A phenylalanine on one of the target's helices offered its aromatic ring to the binder, in a site that mixed leucine and methionine with charged side chains. The target was an ANR family transcriptional regulator from Enterobacterales, and the binder was a nanobody. All structures here were predicted, and every verdict on binding was computed from them rather than measured.

Target sequence: MAFINNDSPLYFRAARDAIRLEQAGKYFEAATAWLQAHRLARTRNNQIWSERRSDFCMKQLKREMYKGTSNEQST

Starting nanobody: QWQLVESGGGLVQAGGSLRLSCTASGFAVSRNHMGWYRQTAGNEREWVAFIAVSGKTYYADSVKGRFTISRDNAKNTVYLQMNSLKPEDTAVYYCATARVRGGIVGTYWGQGTPVTVSS

Computed backbone of the complex, before any changes:
């Protein structure tokens, strides 16, 4: 069935959870939630998207640390 | 239950090297994003390095080029090789992973391993 190429409800739930964690700035947790979404993804587009979002969240940890470290240790 | 045990910390002179180990139980390090954090007195824990399930590695700017994260899946262990150590690297180092269960994300930490870098 062509529309089985749409992903499962479990994928979209995991992706929504990952987005919520990203918006809260919890990037390690968000990266892990995107990993869960990646494991659930059935479509190639969602496999690629969730992997890229997990990588994006891993990169954003630098920003999170930079905020805390710069404010306290920029001397 | 998921557990992480760090080891390998100690006292080292500036310019020296240490390798930290983090042995996991209850899960495979090959199937989870793994990270190292560190904490100094009076400060929040700060991120140091990650290794993704894919094997991609990420580093904080302060340690890039000096620290290397790696894993040994057969030993279920993640490593942090720390070279060219500086006094500002002095901290308690923690291994971490996160788990998603039913929409709830729990972060698992080890007990920490202290590293002191003397001048």
């Amino acid at each position: 069935m062509a529309f089985i190429n749409n992903d499962s409800p479990l994928y979209f739930r995991a992706a929504r959870d990952a987005i919520r964690l990203e918006q809260a700035g919890k990037y390690f947790e968000a990266a892990t939630a995107w990993l869960q979404a990646h494991r659930l993804a059935r479509t190639r587009n969602n496999q690629i998207w969730s992997e890229r979002r997990s990588d994006f969240c891993m990169k954003q940890l630098k920003r999170e640390m930079y905020k805390g470290t710069s404010n306290e240790q920029s001397t | 239950q998921w557990q992480l045990v760090e080891s390998g910390g100690g006292l080292v002179q500036a310019g020296g090297s240490l390798r930290l180990s983090c042995t996991a139980s209850g899960f495979a390090v090959s199937r989870n994003h793994m990270g190292w954090y560190r904490q100094t007195a009076g400060n929040e824990r700060e991120w140091v390095a990650f290794i993704a399930v894919s094997g991609k590695t990420y580093y904080a700017d302060s340690v890039k080029g000096r620290f290397t994260i790696s894993r040994d899946n057969a030993k279920n262990t993640v490593y942090l090789q720390m070279n060219s150590l500086k006094p500002e690297d002095t901290a308690v180092y923690y291994c971490a992973t996160a788990r998603v269960r039913g929409g709830i994300v729990g972060t698992y930490w080890g007990q920490g391993t202290p590293v002191t870098v003397s001048s």

Residues are numbered sequentially along each chain, without an antibody numbering scheme. At the start, the nanobody's CDR3 lay against that phenylalanine, F28, and nearby target T32. CDR1 reached target L35 and R39, while CDR2 and framework W47 covered the target helix from D55 to K62. Each step mutated the working design, meaning the best so far, and only mutations that ranked higher were carried forward.

The first step, V53->M in CDR2, was predicted to impair binding. The valine had rested against target L35, and with methionine the nanobody could not be placed reliably. A compact side chain may suit this spot better than a long one.

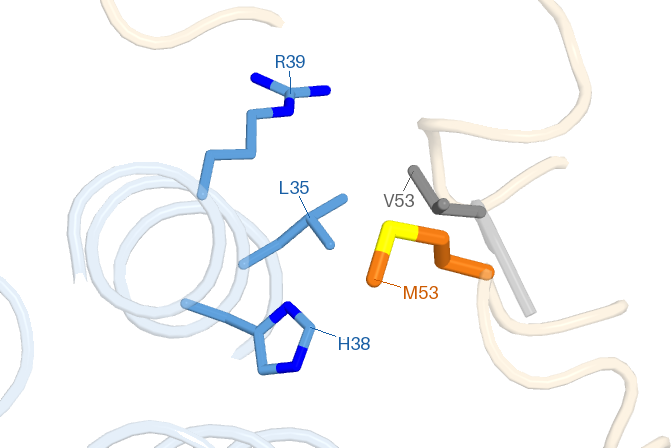
V53->M near target L35, H38 and R39, with the old side chain in gray, the new one in orange and target residues in blue. The close-ups each come from a single predicted structure, whose polar contacts are dashed; a bond that most other predictions lack is treated as absent in the text.

With A98->W in CDR3, predicted affinity fell. Alanine had sat against target F28 and T32, whereas the tryptophan variant had no dependable binding geometry. Aromatic rings can pair well, but this large, rigid one probably lacked room.

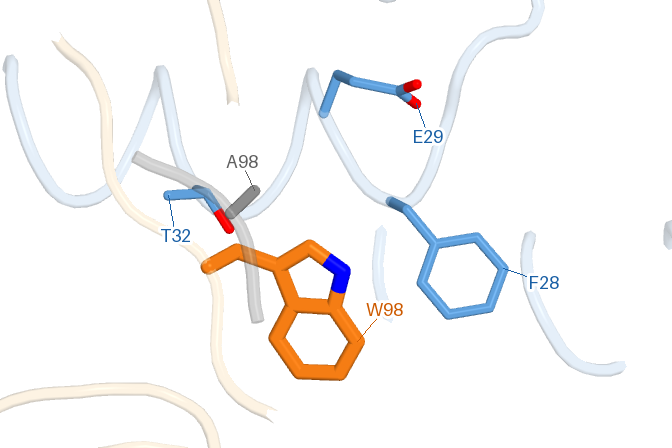
A98->W beside target F28, E29 and T32.

A52->F in CDR2 ranked lower. The alanine had only grazed target M58, and phenylalanine left the arrangement of the complex uncertain. A light contact need not mean that there is a cavity to fill, and the ring may have crowded the helix.

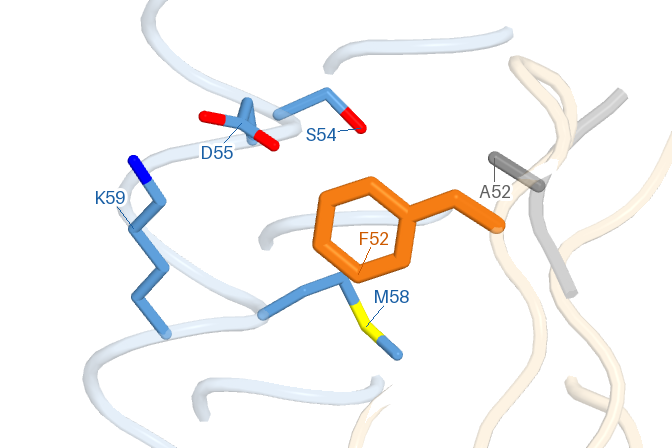
A52->F with target S54, D55, M58 and K59.

Next door, I51->M left predicted binding about the same, so isoleucine stayed. It had made marginal contact with target M58, and methionine made no consistent contact. This position seemed to contribute little directly to the interface.

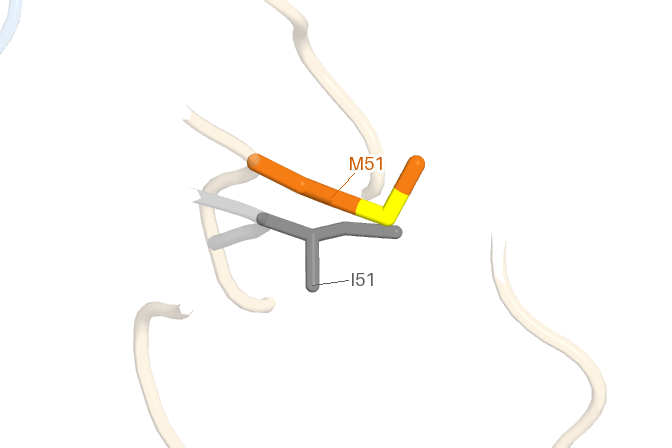
I51->M, with no target residue close enough to be drawn.

Pairing R31->D in CDR1 with G102->R in CDR3 had an essentially neutral predicted effect, and neither was kept. Binder R31 had leaned on target R39, bringing two positive charges together. Aspartate removed both the like-charge pairing and the packing, while the backbone hydrogen bond to R39 survived, so a gain and a loss may have cancelled. Binder position 102 had no lasting target contact in either form.

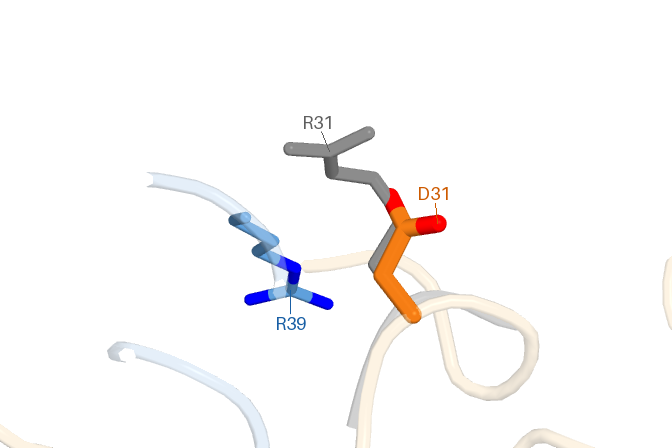
R31->D next to target R39.

Y58->D in CDR2 made the modelled interaction much stronger and entered the working design. The tyrosine had hydrogen-bonded to target D55 and lain against M58 and K59, whereas aspartate merely brushed target K62. Those contacts alone do not explain the gain. The nanobody also shifted on the target, so removing the bulky ring may have let it settle better, with a negative charge suited to the nearby lysines.

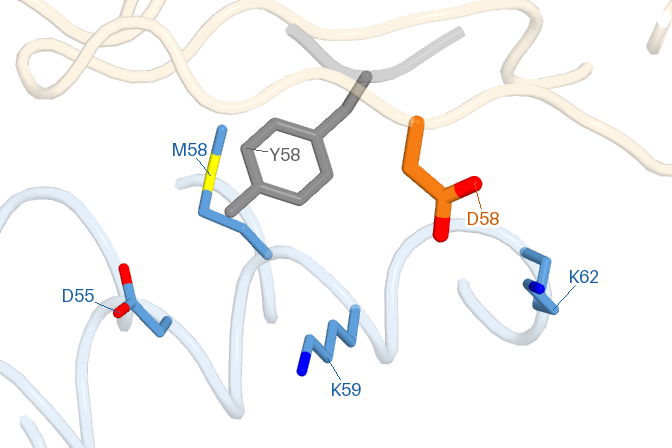
Y58->D among target D55, M58, K59 and K62.

The next step combined A28->T in CDR1 with A98->M, and predicted affinity rose. Both were carried forward. Binder position 28 had no regular contact before or after, while M98 met target F28, E29 and T32, as alanine had in the working design. A flexible methionine might fill space that tryptophan could not fit, although neither mutation was tested alone.

Contacts changed elsewhere too. Binder H33 gained packing with target F28, binder F50 reached target K59, and binder S54 formed a hydrogen bond to target D55. Binder R31, V105 and T107 lost their packing against target R39, L21 and F28, respectively.

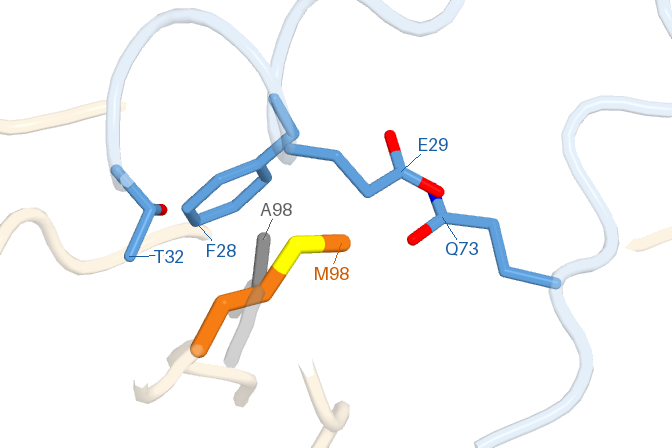
A98->M with target F28, E29, T32 and Q73.

For M98->D together with G102->L, the predicted effect was strongly negative. No trustworthy pose emerged. Methionine had covered target F28, E29 and T32, while binder G102 had no stable partner. Placing a carboxylate beside an aromatic ring and a glutamate was the likelier problem, but the leucine could also have contributed.

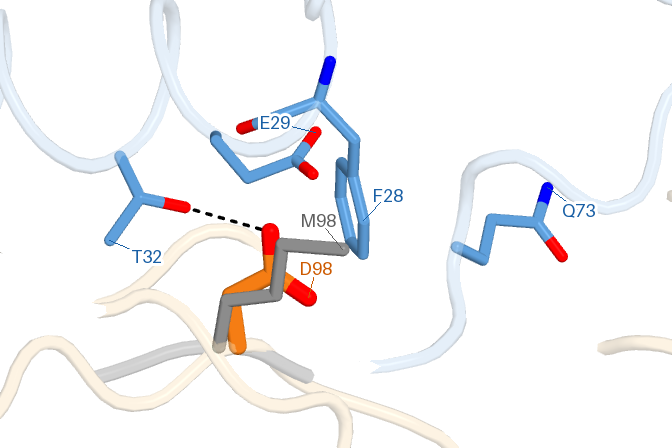
M98->D facing target F28, E29, T32 and Q73.

V53->P ranked far lower than the working design. Valine's contact with target L35 gave way to an unresolved binding mode. Proline restricts the backbone and lacks an amide hydrogen, so it may have distorted CDR2. Together with the methionine result, this suggested that both side-chain fit and loop shape mattered here.

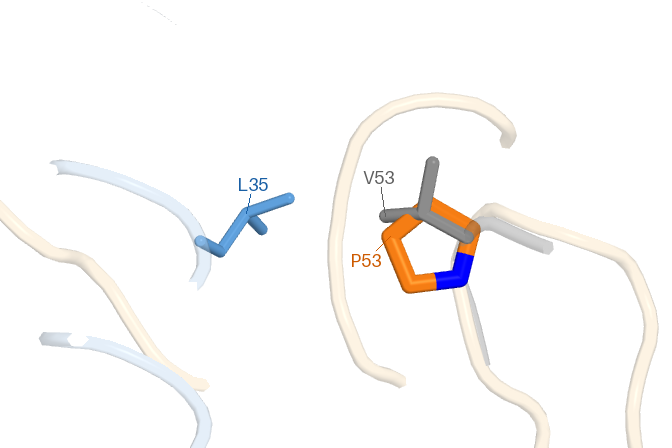
V53->P near target L35, with the variant laid onto the earlier design's pose.

F50->I in CDR2 was predicted to impair binding severely. Phenylalanine had spanned target M58, K59 and L61, but isoleucine reached only M58 and L61. Binder K56 also stopped packing against target D55. Isoleucine is shorter and branches close to the backbone, so it may have lacked the reach or shape to lie along this helix.

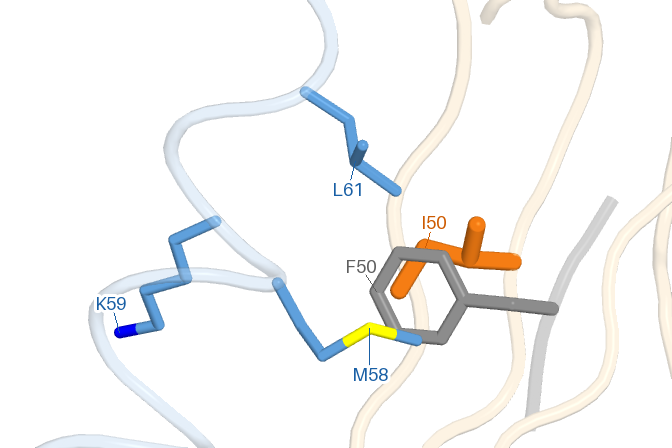
F50->I alongside target M58, K59 and L61.

After S54->A in CDR2, predicted affinity fell sharply. The binder's serine had hydrogen-bonded to target D55, and the alanine variant could not be positioned with confidence. Since the mutation removed only a hydroxyl, that bond probably helped anchor the loop.

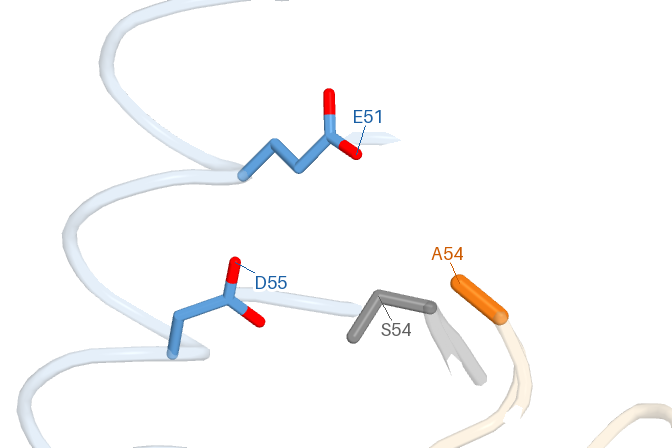
Binder S54->A near target E51 and D55.

Two CDR1 mutations, N32->Y and G35->Y, made the modelled interaction far weaker. Binder N32 had skimmed target L35 and R39, and binder G35 had just reached target F28. With both tyrosines, no convincing complex was predicted. Crowding was plausible, particularly where glycine had left room for the target's ring, but the two effects could not be separated.

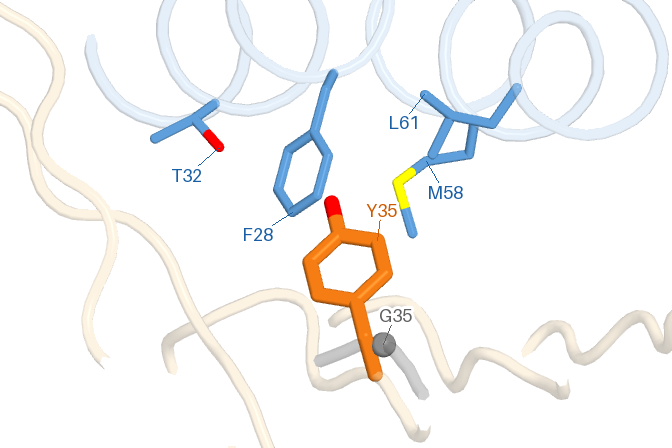
G35->Y with target F28, T32, M58 and L61.

Y59->G in CDR2 and T107->I in CDR3 together had a large negative predicted effect. The original residues had only lightly touched target K62 and Q73, respectively, and the variant's placement was uncertain. Such faint contacts do not account for the drop, which may instead have reflected changes in the nanobody's own loop structure.

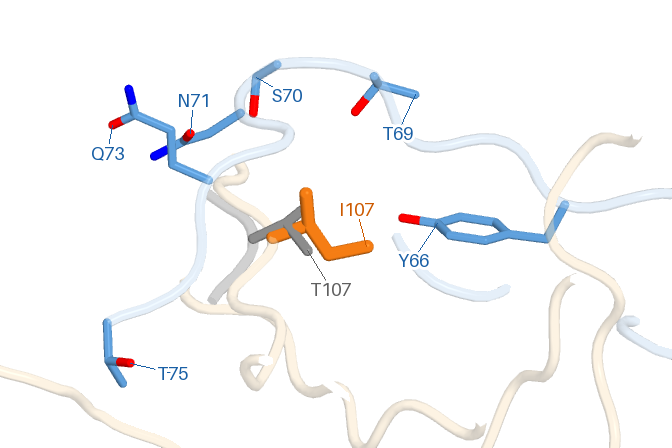
T107->I near target Y66, T69, S70, N71, Q73 and T75.

F50->M was predicted to improve binding and joined the working design. Unlike isoleucine, methionine retained the contacts with target M58, K59 and L61. The framework also engaged a target loop: binder R45 and W47 formed backbone-to-backbone hydrogen bonds with target K67 and M65, respectively, and binder E46 settled against M65. A salt bridge that binder D58 had by then formed with target K62 was lost, but binder K64 also ceased to sit near that like charge. The flexible methionine may have preserved the helix contact while letting the framework approach the loop.

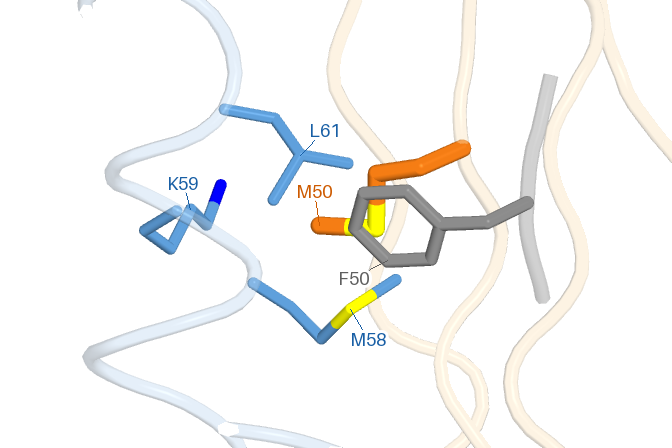
F50->M alongside target M58, K59 and L61.

When R31->K was combined with R101->F in CDR3, the design ranked much lower. Lysine kept the backbone hydrogen bond to target R39, while phenylalanine lost the slight contacts that binder R101 had made with target Q73 and T75. Both framework backbone bonds to the target loop disappeared, binder E46 left target Y66, and binder K64 again approached target K62. These indirect changes may explain the result, though neither mutation could be singled out.

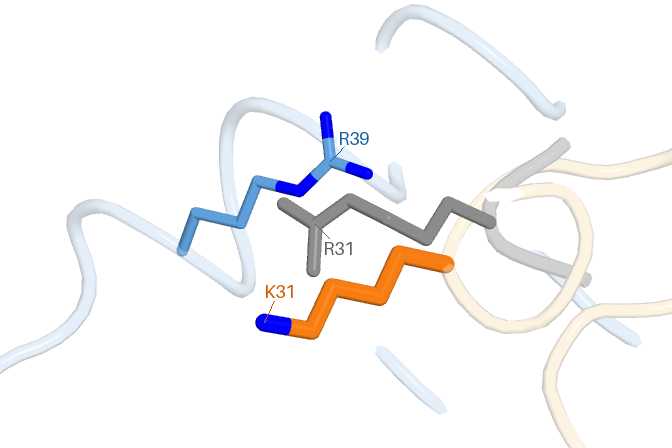
R31->K next to target R39.

With N32->H and R101->L, predicted affinity fell steeply. Histidine still grazed target L35 but no longer R39, and leucine did not maintain arginine's light touch on target Q73 and T75. Binder Y37 and R45 lost their contacts with target K67, and binder E44 lost its packing against target Y66. A new hydrogen bond from binder D61 to Y66 apparently did not compensate, and binder K64 was again near target K62. Both steps that replaced R101 loosened the framework's hold on the loop, hinting at a supporting role for this arginine, although it was never mutated alone.

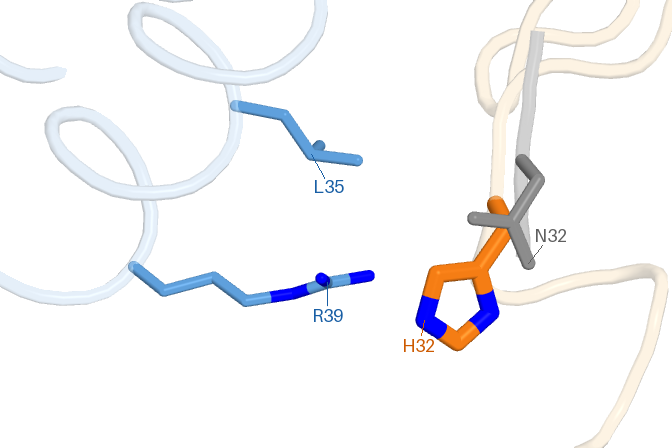
N32->H beside target L35 and R39.

The best design overall therefore carried A28->T, F50->M, Y58->D and A98->M. It ranked far higher than the starting nanobody, and its interface was predicted with confidence.

Final nanobody: QWQLVESGGGLVQAGGSLRLSCTASGFTVSRNHMGWYRQTAGNEREWVAMIAVSGKTDYADSVKGRFTISRDNAKNTVYLQMNSLKPEDTAVYYCATMRVRGGIVGTYWGQGTPVTVSS

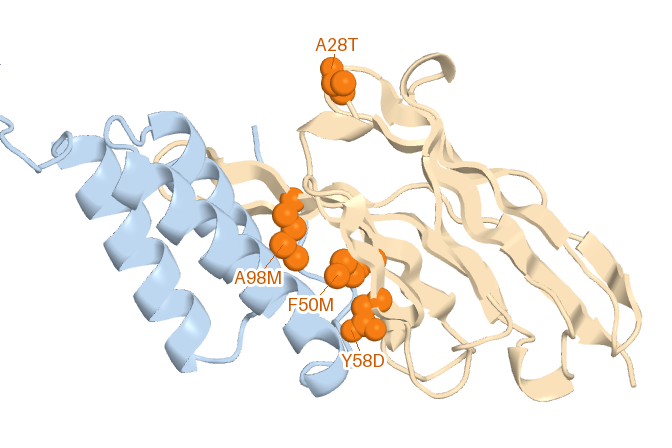
The final complex, with the target in pale blue, the binder in pale orange and the side chains that differ from the start as orange spheres.

Against this target, the predictions favored flexible hydrophobic side chains on the helices: binder M50 across target M58, K59 and L61, and probably binder M98 against target F28, E29 and T32. Binder H33 and W47 added packing. In CDR2, they favored a small A52, a compact V53 against target L35, and aspartate over tyrosine at position 58. Target D55 was served by the hydroxyl of binder S54 and the positive charge of binder K56. Backbone hydrogen bonds completed the interface, from binder R31 to target R39 and from framework R45 and W47 to the target loop.

The predictions disfavored large rings at binder positions 52 and 98, isoleucine at 50, methionine or proline at 53, and loss of the hydroxyl at 54. Less certainly, because these mutations came in pairs, they also argued against an acid at 98, bulk at 32 and 35, and replacing binder Y59, R101 or T107.